How do you grip a protein whose binding site is mostly β-strand? Strands offer backbone groups that need hydrogen bonds, and side chains ranging from oily to charged, and a binder must suit both. Our target is an Ig-like domain-containing protein from the coelacanth Latimeria chalumnae, and our binder is an 80-residue miniprotein. All structures and outcomes here come from computer prediction and may not reflect real binding.

Target: FSPEKIQGDTVFQQDSILTVKEKEDVKLHCNFTTADLSPYLFWYQQYPGDSLKYILRKNKNGIDDKATGFNRFDAQLERDNTIILKIESVEVKDAAVYYCALSRT

Starting binder: MSEIKLKNIQNVIYVLPLDASEEDKKEFEEEAKEIKEEAEKFKKENPDYDVDAYIEFVYDEKNKPIALVIIVKIEKKEEQ

This is the structural model for those sequences.
């Protein structure tokens, strides 16, 4: 994942808004492009006017981590360079902005 | 039952853990400068889009700062 790829590959993706009913499951999709064969992918949560909070990290080699307090959250890394954040039984407190991120190795 | 709105931002591009090496921190600063410069160039070349590039802290569940991220937001302007 390089600056040139960032400018050429990610520049045309727009934010998405999902509306779900309480207690239903939701999936948030993030498509990424990288030259890294084993990238780390992250999900973050942000309430309005607040800071970014770490949710979890995924790597395709099974090196995973998840913050305390996010038991209903999980992620799945797809072969098509998509990471999916899954939220089970959505609660009102899950209403927030969600970010996916890629780290360099 | 209430309807719940979630917003997904897909343009968080580069993460620097705060415990990273000085070499990684220097590289992150260079990348951030380059991304901000490229965002400004894209904005000038593509007037139909709003583009913003900025850096944010990430915190853990104990409100401890653990990383920096570079965020690039790109939105197509409404037609006029």
């Amino acid at each position: 994942f390089s600056p040139e790829k960032i400018q050429g590959d990610t520049v045309f993706q727009q934010d998405s808004i999902l509306t779900v009913k309480e207690k239903e499951d939701v999936k948030l999709h993030c498509n990424f492009t990288t030259a890294d064969l084993s990238p780390y992918l992250f999900w973050y949560q942000q309430y309005p006017g607040d800071s970014l909070k770490y949710i979890l990290r995924k790597n395709k080699n099974g090196i995973d981590d998840k913050a305390t307090g996010f038991n209903r959250f999980d992620a799945q890394l797809e072969r098509d360079n998509t990471i999916i954040l899954k939220i089970e039984s959505v609660e009102v407190k899950d209403a927030a902005v969600y970010y996916c991120a890629l780290s360099r190795t | 039952m209430s309807e719940i709105k979630l917003k997904n931002i897909q343009n968080v591009i580069y993460v620097l853990p705060l415990d990273a090496s000085e070499e990684d921190k220097k590289e992150f600063e260079e990348e951030a400068k380059e991304i901000k410069e490229e965002a400004e160039k894209f904005k000038k070349e593509n007037p139909d889009y709003d583009v913003d590039a900025y850096i944010e802290f990430v915190y853990d569940e104990k409100n401890k700062p653990i990383a920096l991220v570079i965020i690039v937001k790109i939105e197509k302007k409404e037609e006029q």

Each candidate makes substitutions in the current lead, the best binder so far, which is initially the starting design.

Q: Binder V12 rests on target Y99 and A101, and binder E61 on target T68. Is V12->A/E61->K predicted to make a better binder?

A: No, a poorer one. K61 still meets target T68, but A12 only grazes the target. Lost hydrophobic contact may be the cost, though the charge reversal could contribute.

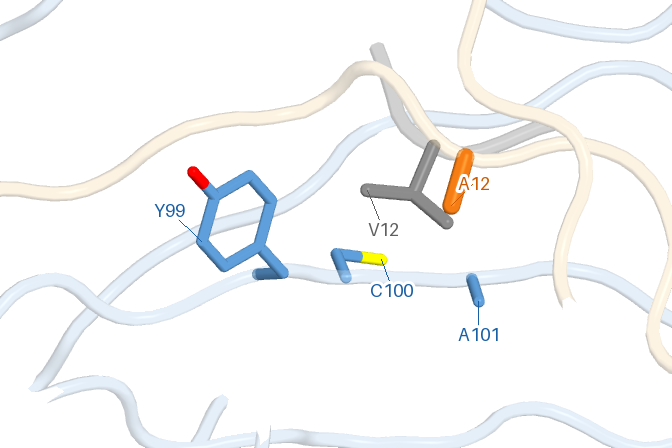
V12->A near target Y99, C100 and A101, with the old side chain gray, the new one orange and target residues blue. Throughout, dashed lines are the polar contacts of just the one model drawn; only those that persist from model to model count as bonds in the text.

Q: Binder I4 nestles against target E22, V90, E91, V92 and A95, while binder Q10 contacts target H29 and C30. Does predicted binding drop with I4->L/Q10->M?

A: Yes, it drops. L4 loses target A95, and M10 loses the hydrogen bond to target H29's backbone. Either could be responsible.

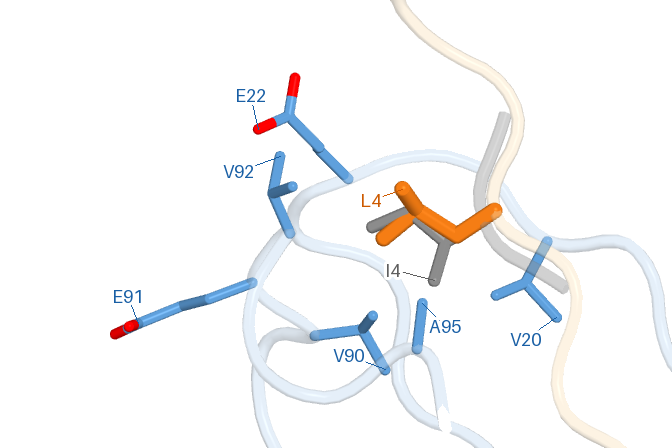
I4->L near target V90, V92 and A95.

Q: Binder N8 touches target L28, H29 and W43, and binder I9 touches target D15, V97 and Y99. True or false: N8->V/I9->V barely changes predicted binding.

A: False; it improves, and this becomes the current lead. V8 keeps target L28 and W43, while V9 adds a backbone hydrogen bond to target C100. Valine favors strands and suits oily neighbors, which may help at either position.

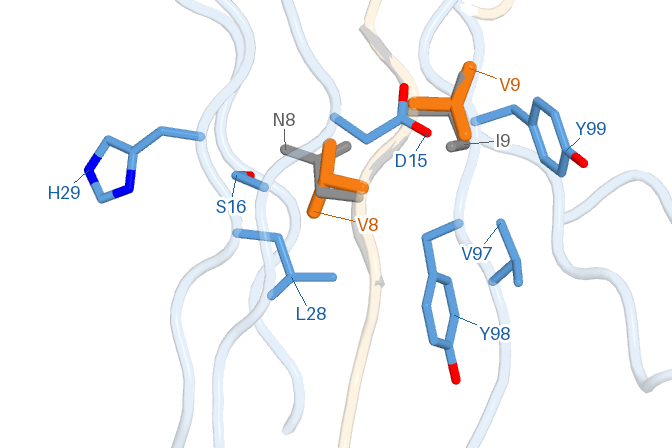
N8->V/I9->V near target L28, H29, V97 and Y99.

Q: Binder V8 now sits against target L28 and W43. Does V8->D tend to improve or spoil binding?

A: It tends to spoil it in the model. D8 loses target W43, and binder V9 loses its bond to target C100. A charge is probably costly among these hydrophobic groups.

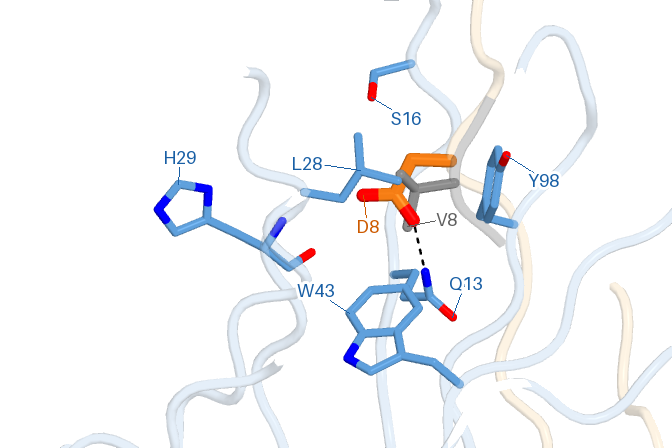
V8->D near target L28 and W43.

Q: Binder K5 leans on target I17. What would you expect from K5->A?

A: Expect roughly unchanged binding. A5 makes only glancing contact, so the lysine seems to contribute little. The current lead stays.

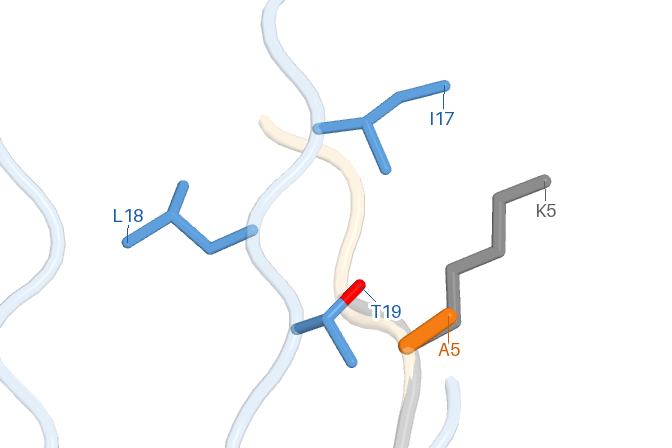
K5->A near target I17, L18 and T19.

Q: Binder V8 contacts target L28 and W43, and binder Q10 hydrogen-bonds to target Q13 and N31. Is V8->S/Q10->L a better binder?

A: No, it is predicted to be far poorer. S8 loses target W43, as aspartate did, and L10 makes neither hydrogen bond. Serine may be too small and polar, but its share of the damage is unknown.

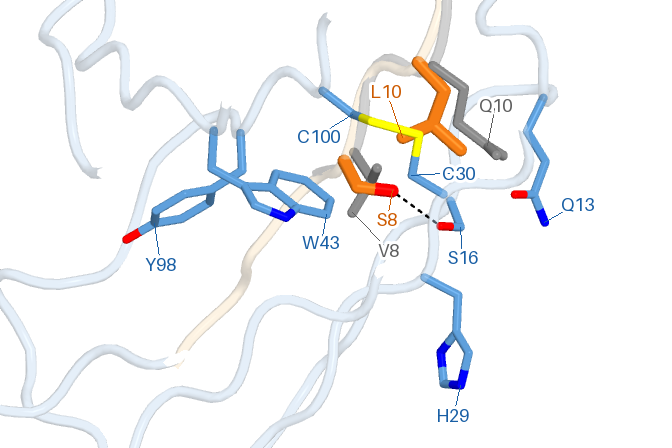
V8->S/Q10->L near target Q13, C30 and W43.

Q: Binder V9 pairs with the backbone of target Y98 and C100, and binder N11 contacts target F12 and Q13. Does modelled binding fall with V9->A/N11->L?

A: Yes, it falls. A9 loses the bond to target C100, and L11 merely brushes target V11. The end of the binder's first strand and the following loop seem to loosen.

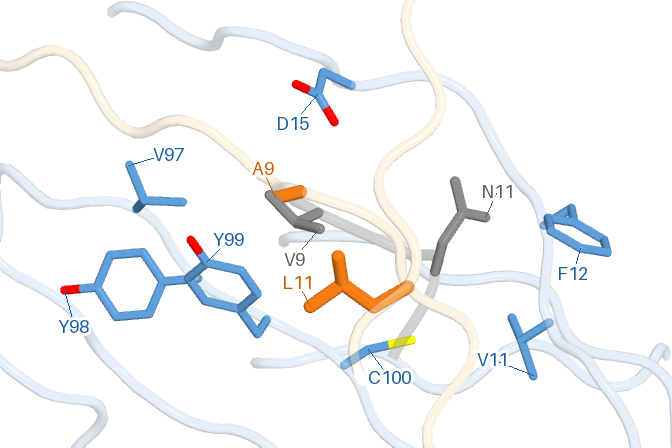
V9->A/N11->L near target F12, Y98 and C100.

Q: Binder E61 touches target T68, and binder V72 touches target F12. True or false: E61->T/V72->K has little effect.

A: False; predicted binding deteriorates sharply. T61 hydrogen-bonds to target D65 and K72 to target Y99, but binder V72's and N11's contacts with target F12 disappear. The new polar bonds may not repay that lost packing.

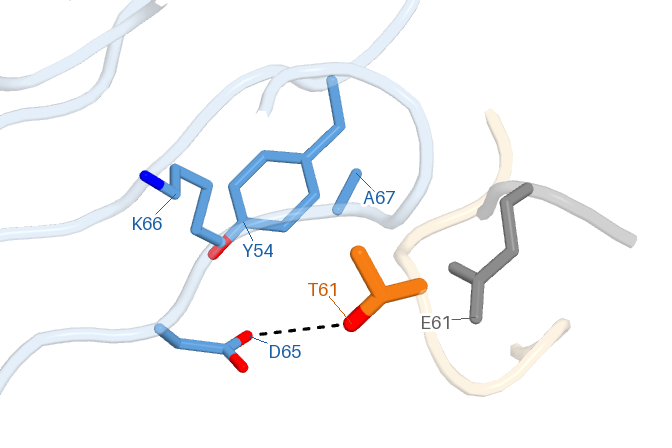
E61->T near target Y54, D65 and A67, with the old binder laid onto the new pose.

Q: Binder F57 only skims target L52. Does F57->V help or hurt?

A: It is predicted to hurt. V57 is similarly peripheral, so its own contacts don't explain why. Binder Q10 and N11 lose hydrogen bonds to the target, hinting at an indirect effect.

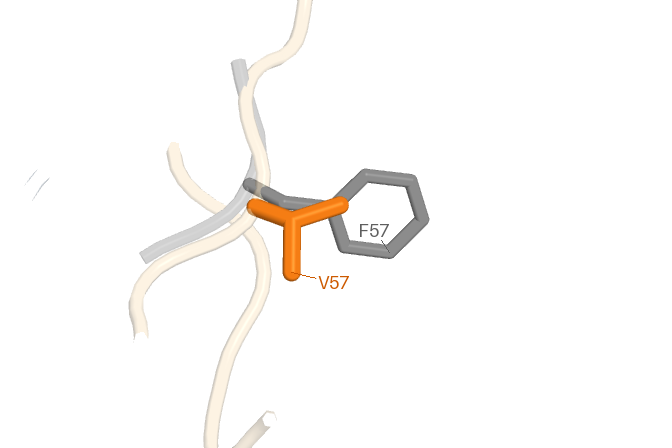
F57->V, with no target residue close enough to draw.

Q: Binder L6 lies against target L28 and Y98, and binder V9 pairs with target Y98 and C100. What should we expect from L6->E/V9->A?

A: Expect much weaker binding. E6 gives up the hydrophobic packing and puts a negative charge near target D94, while A9 loses both strand-pairing bonds. Repulsion probably adds to the disruption.

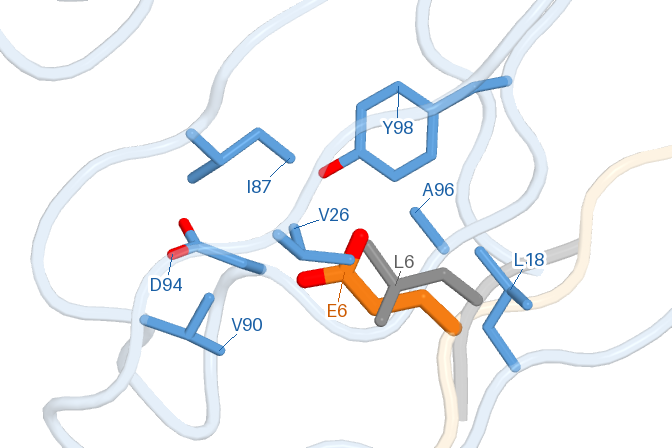
L6->E near target D94 and Y98.

Q: Binder Q10 contacts target Q13, C30, N31 and C100, and binder Y14 rests on target R104. Is Q10->P/Y14->D a better binder?

A: Yes, in the prediction, and it becomes the current lead. P10 settles against target Q13 and Q14, while D14 hardly touches the target. Glutamine's hydrogen bonds are evidently dispensable here. Proline may steady the loop, though the pairing leaves the credit unassigned.

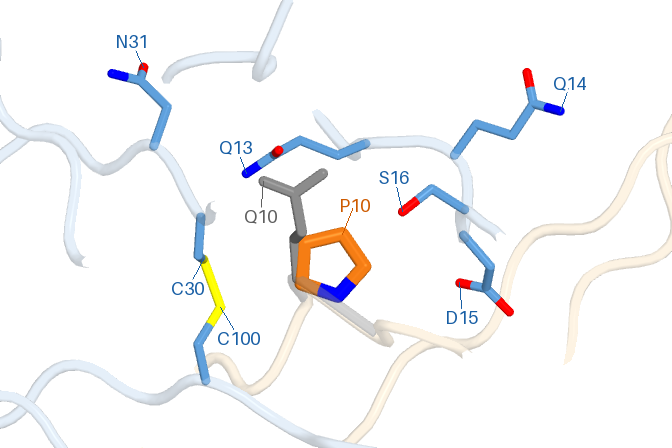
Q10->P near target Q13, Q14 and C30.

Q: Binder I71 sits on target L52 and Y99, while binder K76 grazes target Q14. Does predicted binding drop with I71->N/K76->L?

A: Yes, steeply. N71 barely reaches target Y99, and L76 has no lasting contact. Replacing the hydrophobic side chain between a leucine and an aromatic ring is the likelier cause.

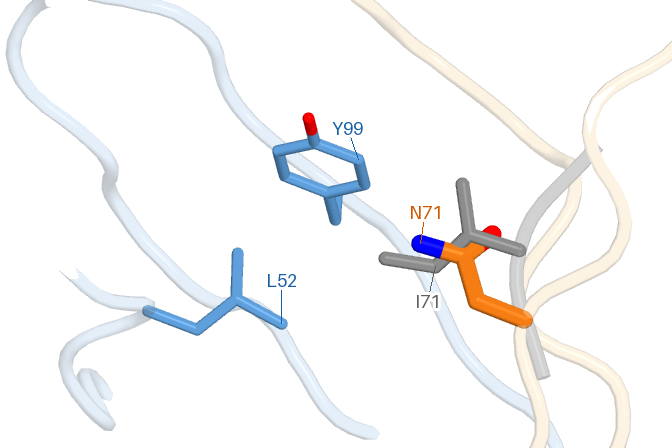
I71->N near target L52 and Y99.

Q: Binder L6 contacts target V26, L28, D94 and Y98, and binder N11 holds target F12 and Q13. True or false: L6->W/N11->S changes little.

A: False; modelled binding is far worse. W6 reaches further, to target L18, V20, I87 and V90, but binder K7 loses its salt bridge to target D15, and S11 lets go. The bulky ring may displace the strand, or the loop's lost grip may matter more.

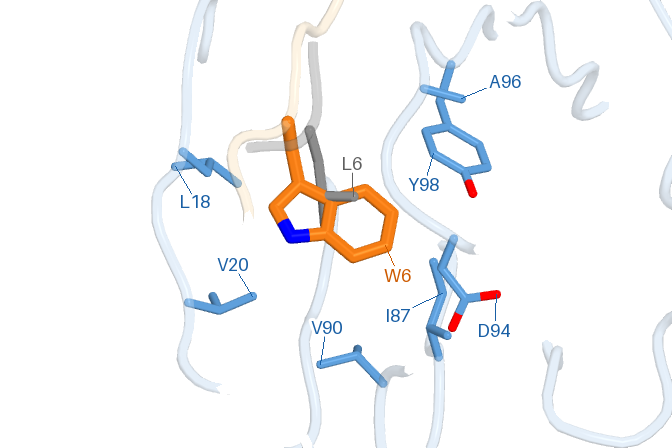
L6->W near target L18, V20, I87 and Y98.

Q: Binder I4 fills the patch around target V90, V92 and A95, and binder V8 meets target L28 and W43. Does I4->V/V8->A improve or spoil binding?

A: The prediction is that it spoils it. V4 loses target E22, E91 and V92, and A8 loses target W43. Both smaller side chains probably underfill their sites.

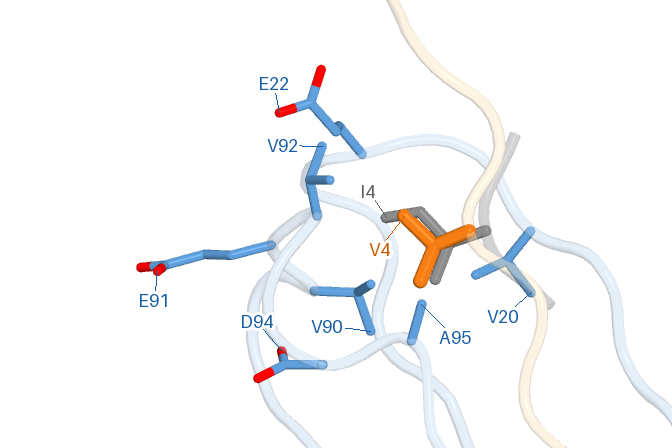
I4->V near target E22, V90, V92 and A95.

Q: Binder I4 occupies that same patch, and binder E75 sits near the like charge of target D15. What would you expect from I4->M/E75->Y?

A: Expect far weaker binding. M4 keeps isoleucine's contacts and adds packing on target V20, while Y75 leaves the interface. These contacts don't explain the decline, although binder I35 and E38 also slip off target F12.

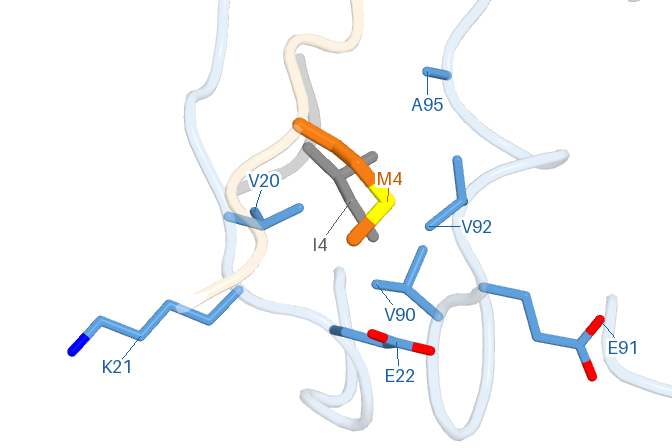
I4->M near target V20, V90 and V92.

Q: Binder I13 rests on target F12. Is I13->P predicted to bind better?

A: Yes, and it becomes the current lead. P13 hardly touches the target, but neighboring binder V12 gains a backbone hydrogen bond to target L102, and binder V15 meets target F42. Proline probably holds the loop in a shape that suits this pairing.

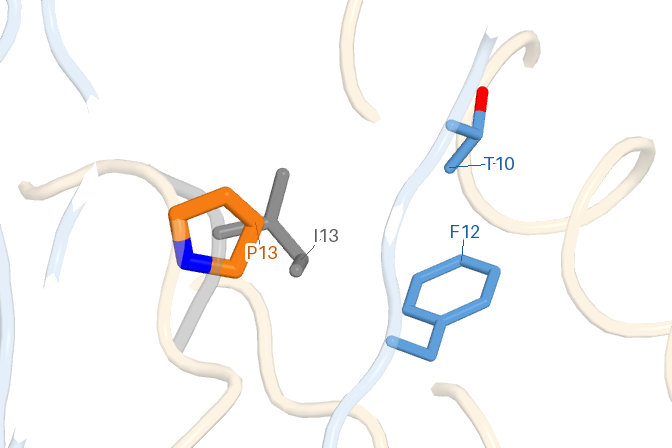
I13->P near target T10 and F12.

Q: Binder F57 still only skims target L52. Does binding fall with F57->N?

A: No, it is predicted to hold steady, and the current lead stays. N57 skims the same residue. The ring seems dispensable, so its loss alone is unlikely to explain the earlier valine result.

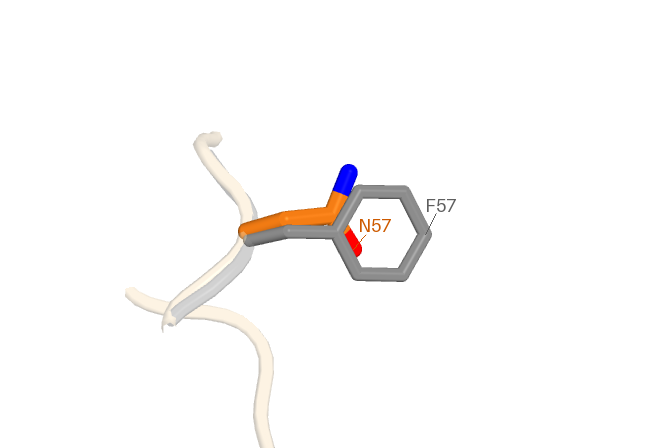
F57->N, with no target residue near enough to show.

Q: Binder N11 touches target F12 and bonds to target Q13's backbone, and binder F42 also touches target F12. True or false: N11->F/F42->L makes little difference.

A: False; predicted binding deteriorates greatly. L42 keeps target F12, but F11 trades asparagine's partners for target D9, T10, V11, F32 and L102. Binder E38 also loses target T10. The large ring may rearrange this region unfavorably.

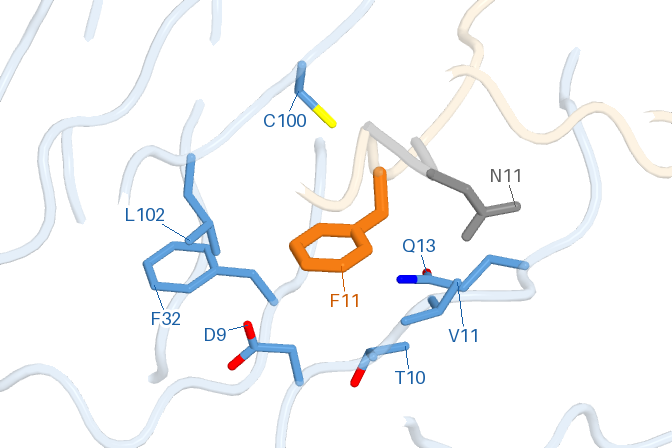
N11->F near target T10, V11, F32 and L102.

Q: Binder E27 has no stable target contact, and binder D60 grazes target K53. Does E27->R/D60->E improve or spoil binding?

A: It seems to do neither in the model, so the current lead stays. Both positions remain peripheral, and losing binder N63's hydrogen bond to target K53 appears tolerable.

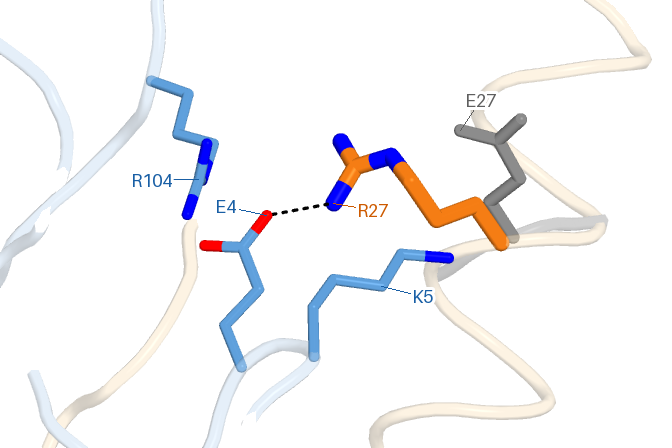
E27->R near target E4, K5 and R104.

The best design carries N8->V/I9->V/Q10->P/I13->P/Y14->D. It is predicted to bind far better than the start, with a confidently modelled interface.

Final binder: MSEIKLKVVPNVPDVLPLDASEEDKKEFEEEAKEIKEEAEKFKKENPDYDVDAYIEFVYDEKNKPIALVIIVKIEKKEEQ

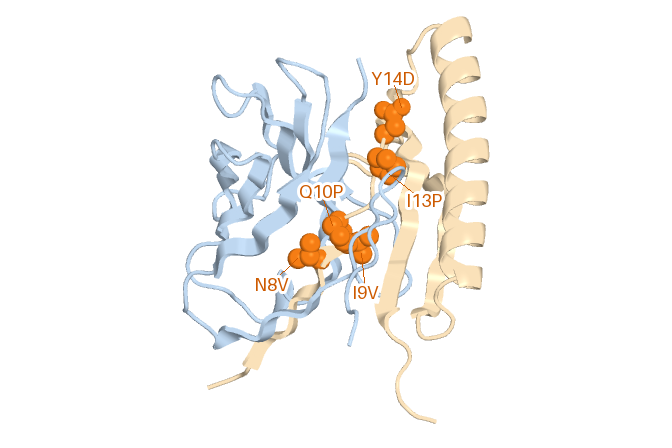
The final complex, with the target pale blue, the binder pale orange and side chains that differ from the start as orange spheres.

So what does this target want? The predictions favor a binder strand that pairs with target S16, L18 and V20 on one side and A96, Y98 and C100 on the other. That strand does best with medium hydrophobic side chains: I4 by target V90 and A95, L6 by target V26 and Y98, V8 by target L28 and W43, and V9 by target Y99. Binder K7 supplies a salt bridge to target D15.

In the following binder loop, the predictions favor prolines at 10 and 13, with N11 bonding to target Q13 and V12 reaching target L102. Further along, they favor hydrophobic cover from binder I71 on target L52 and Y99, and from binder V72 on target F12. Binder positions 5, 27 and 60 look more forgiving.

The changes to avoid are acidic residues at binder positions 6 and 8, smaller side chains at 4, 8 and 9, polar ones at 71 and 72, and large rings at 6 and 11. Most of these lessons come from paired substitutions; only the predicted cost of D8 and benefit of P13 among them are seen in isolation.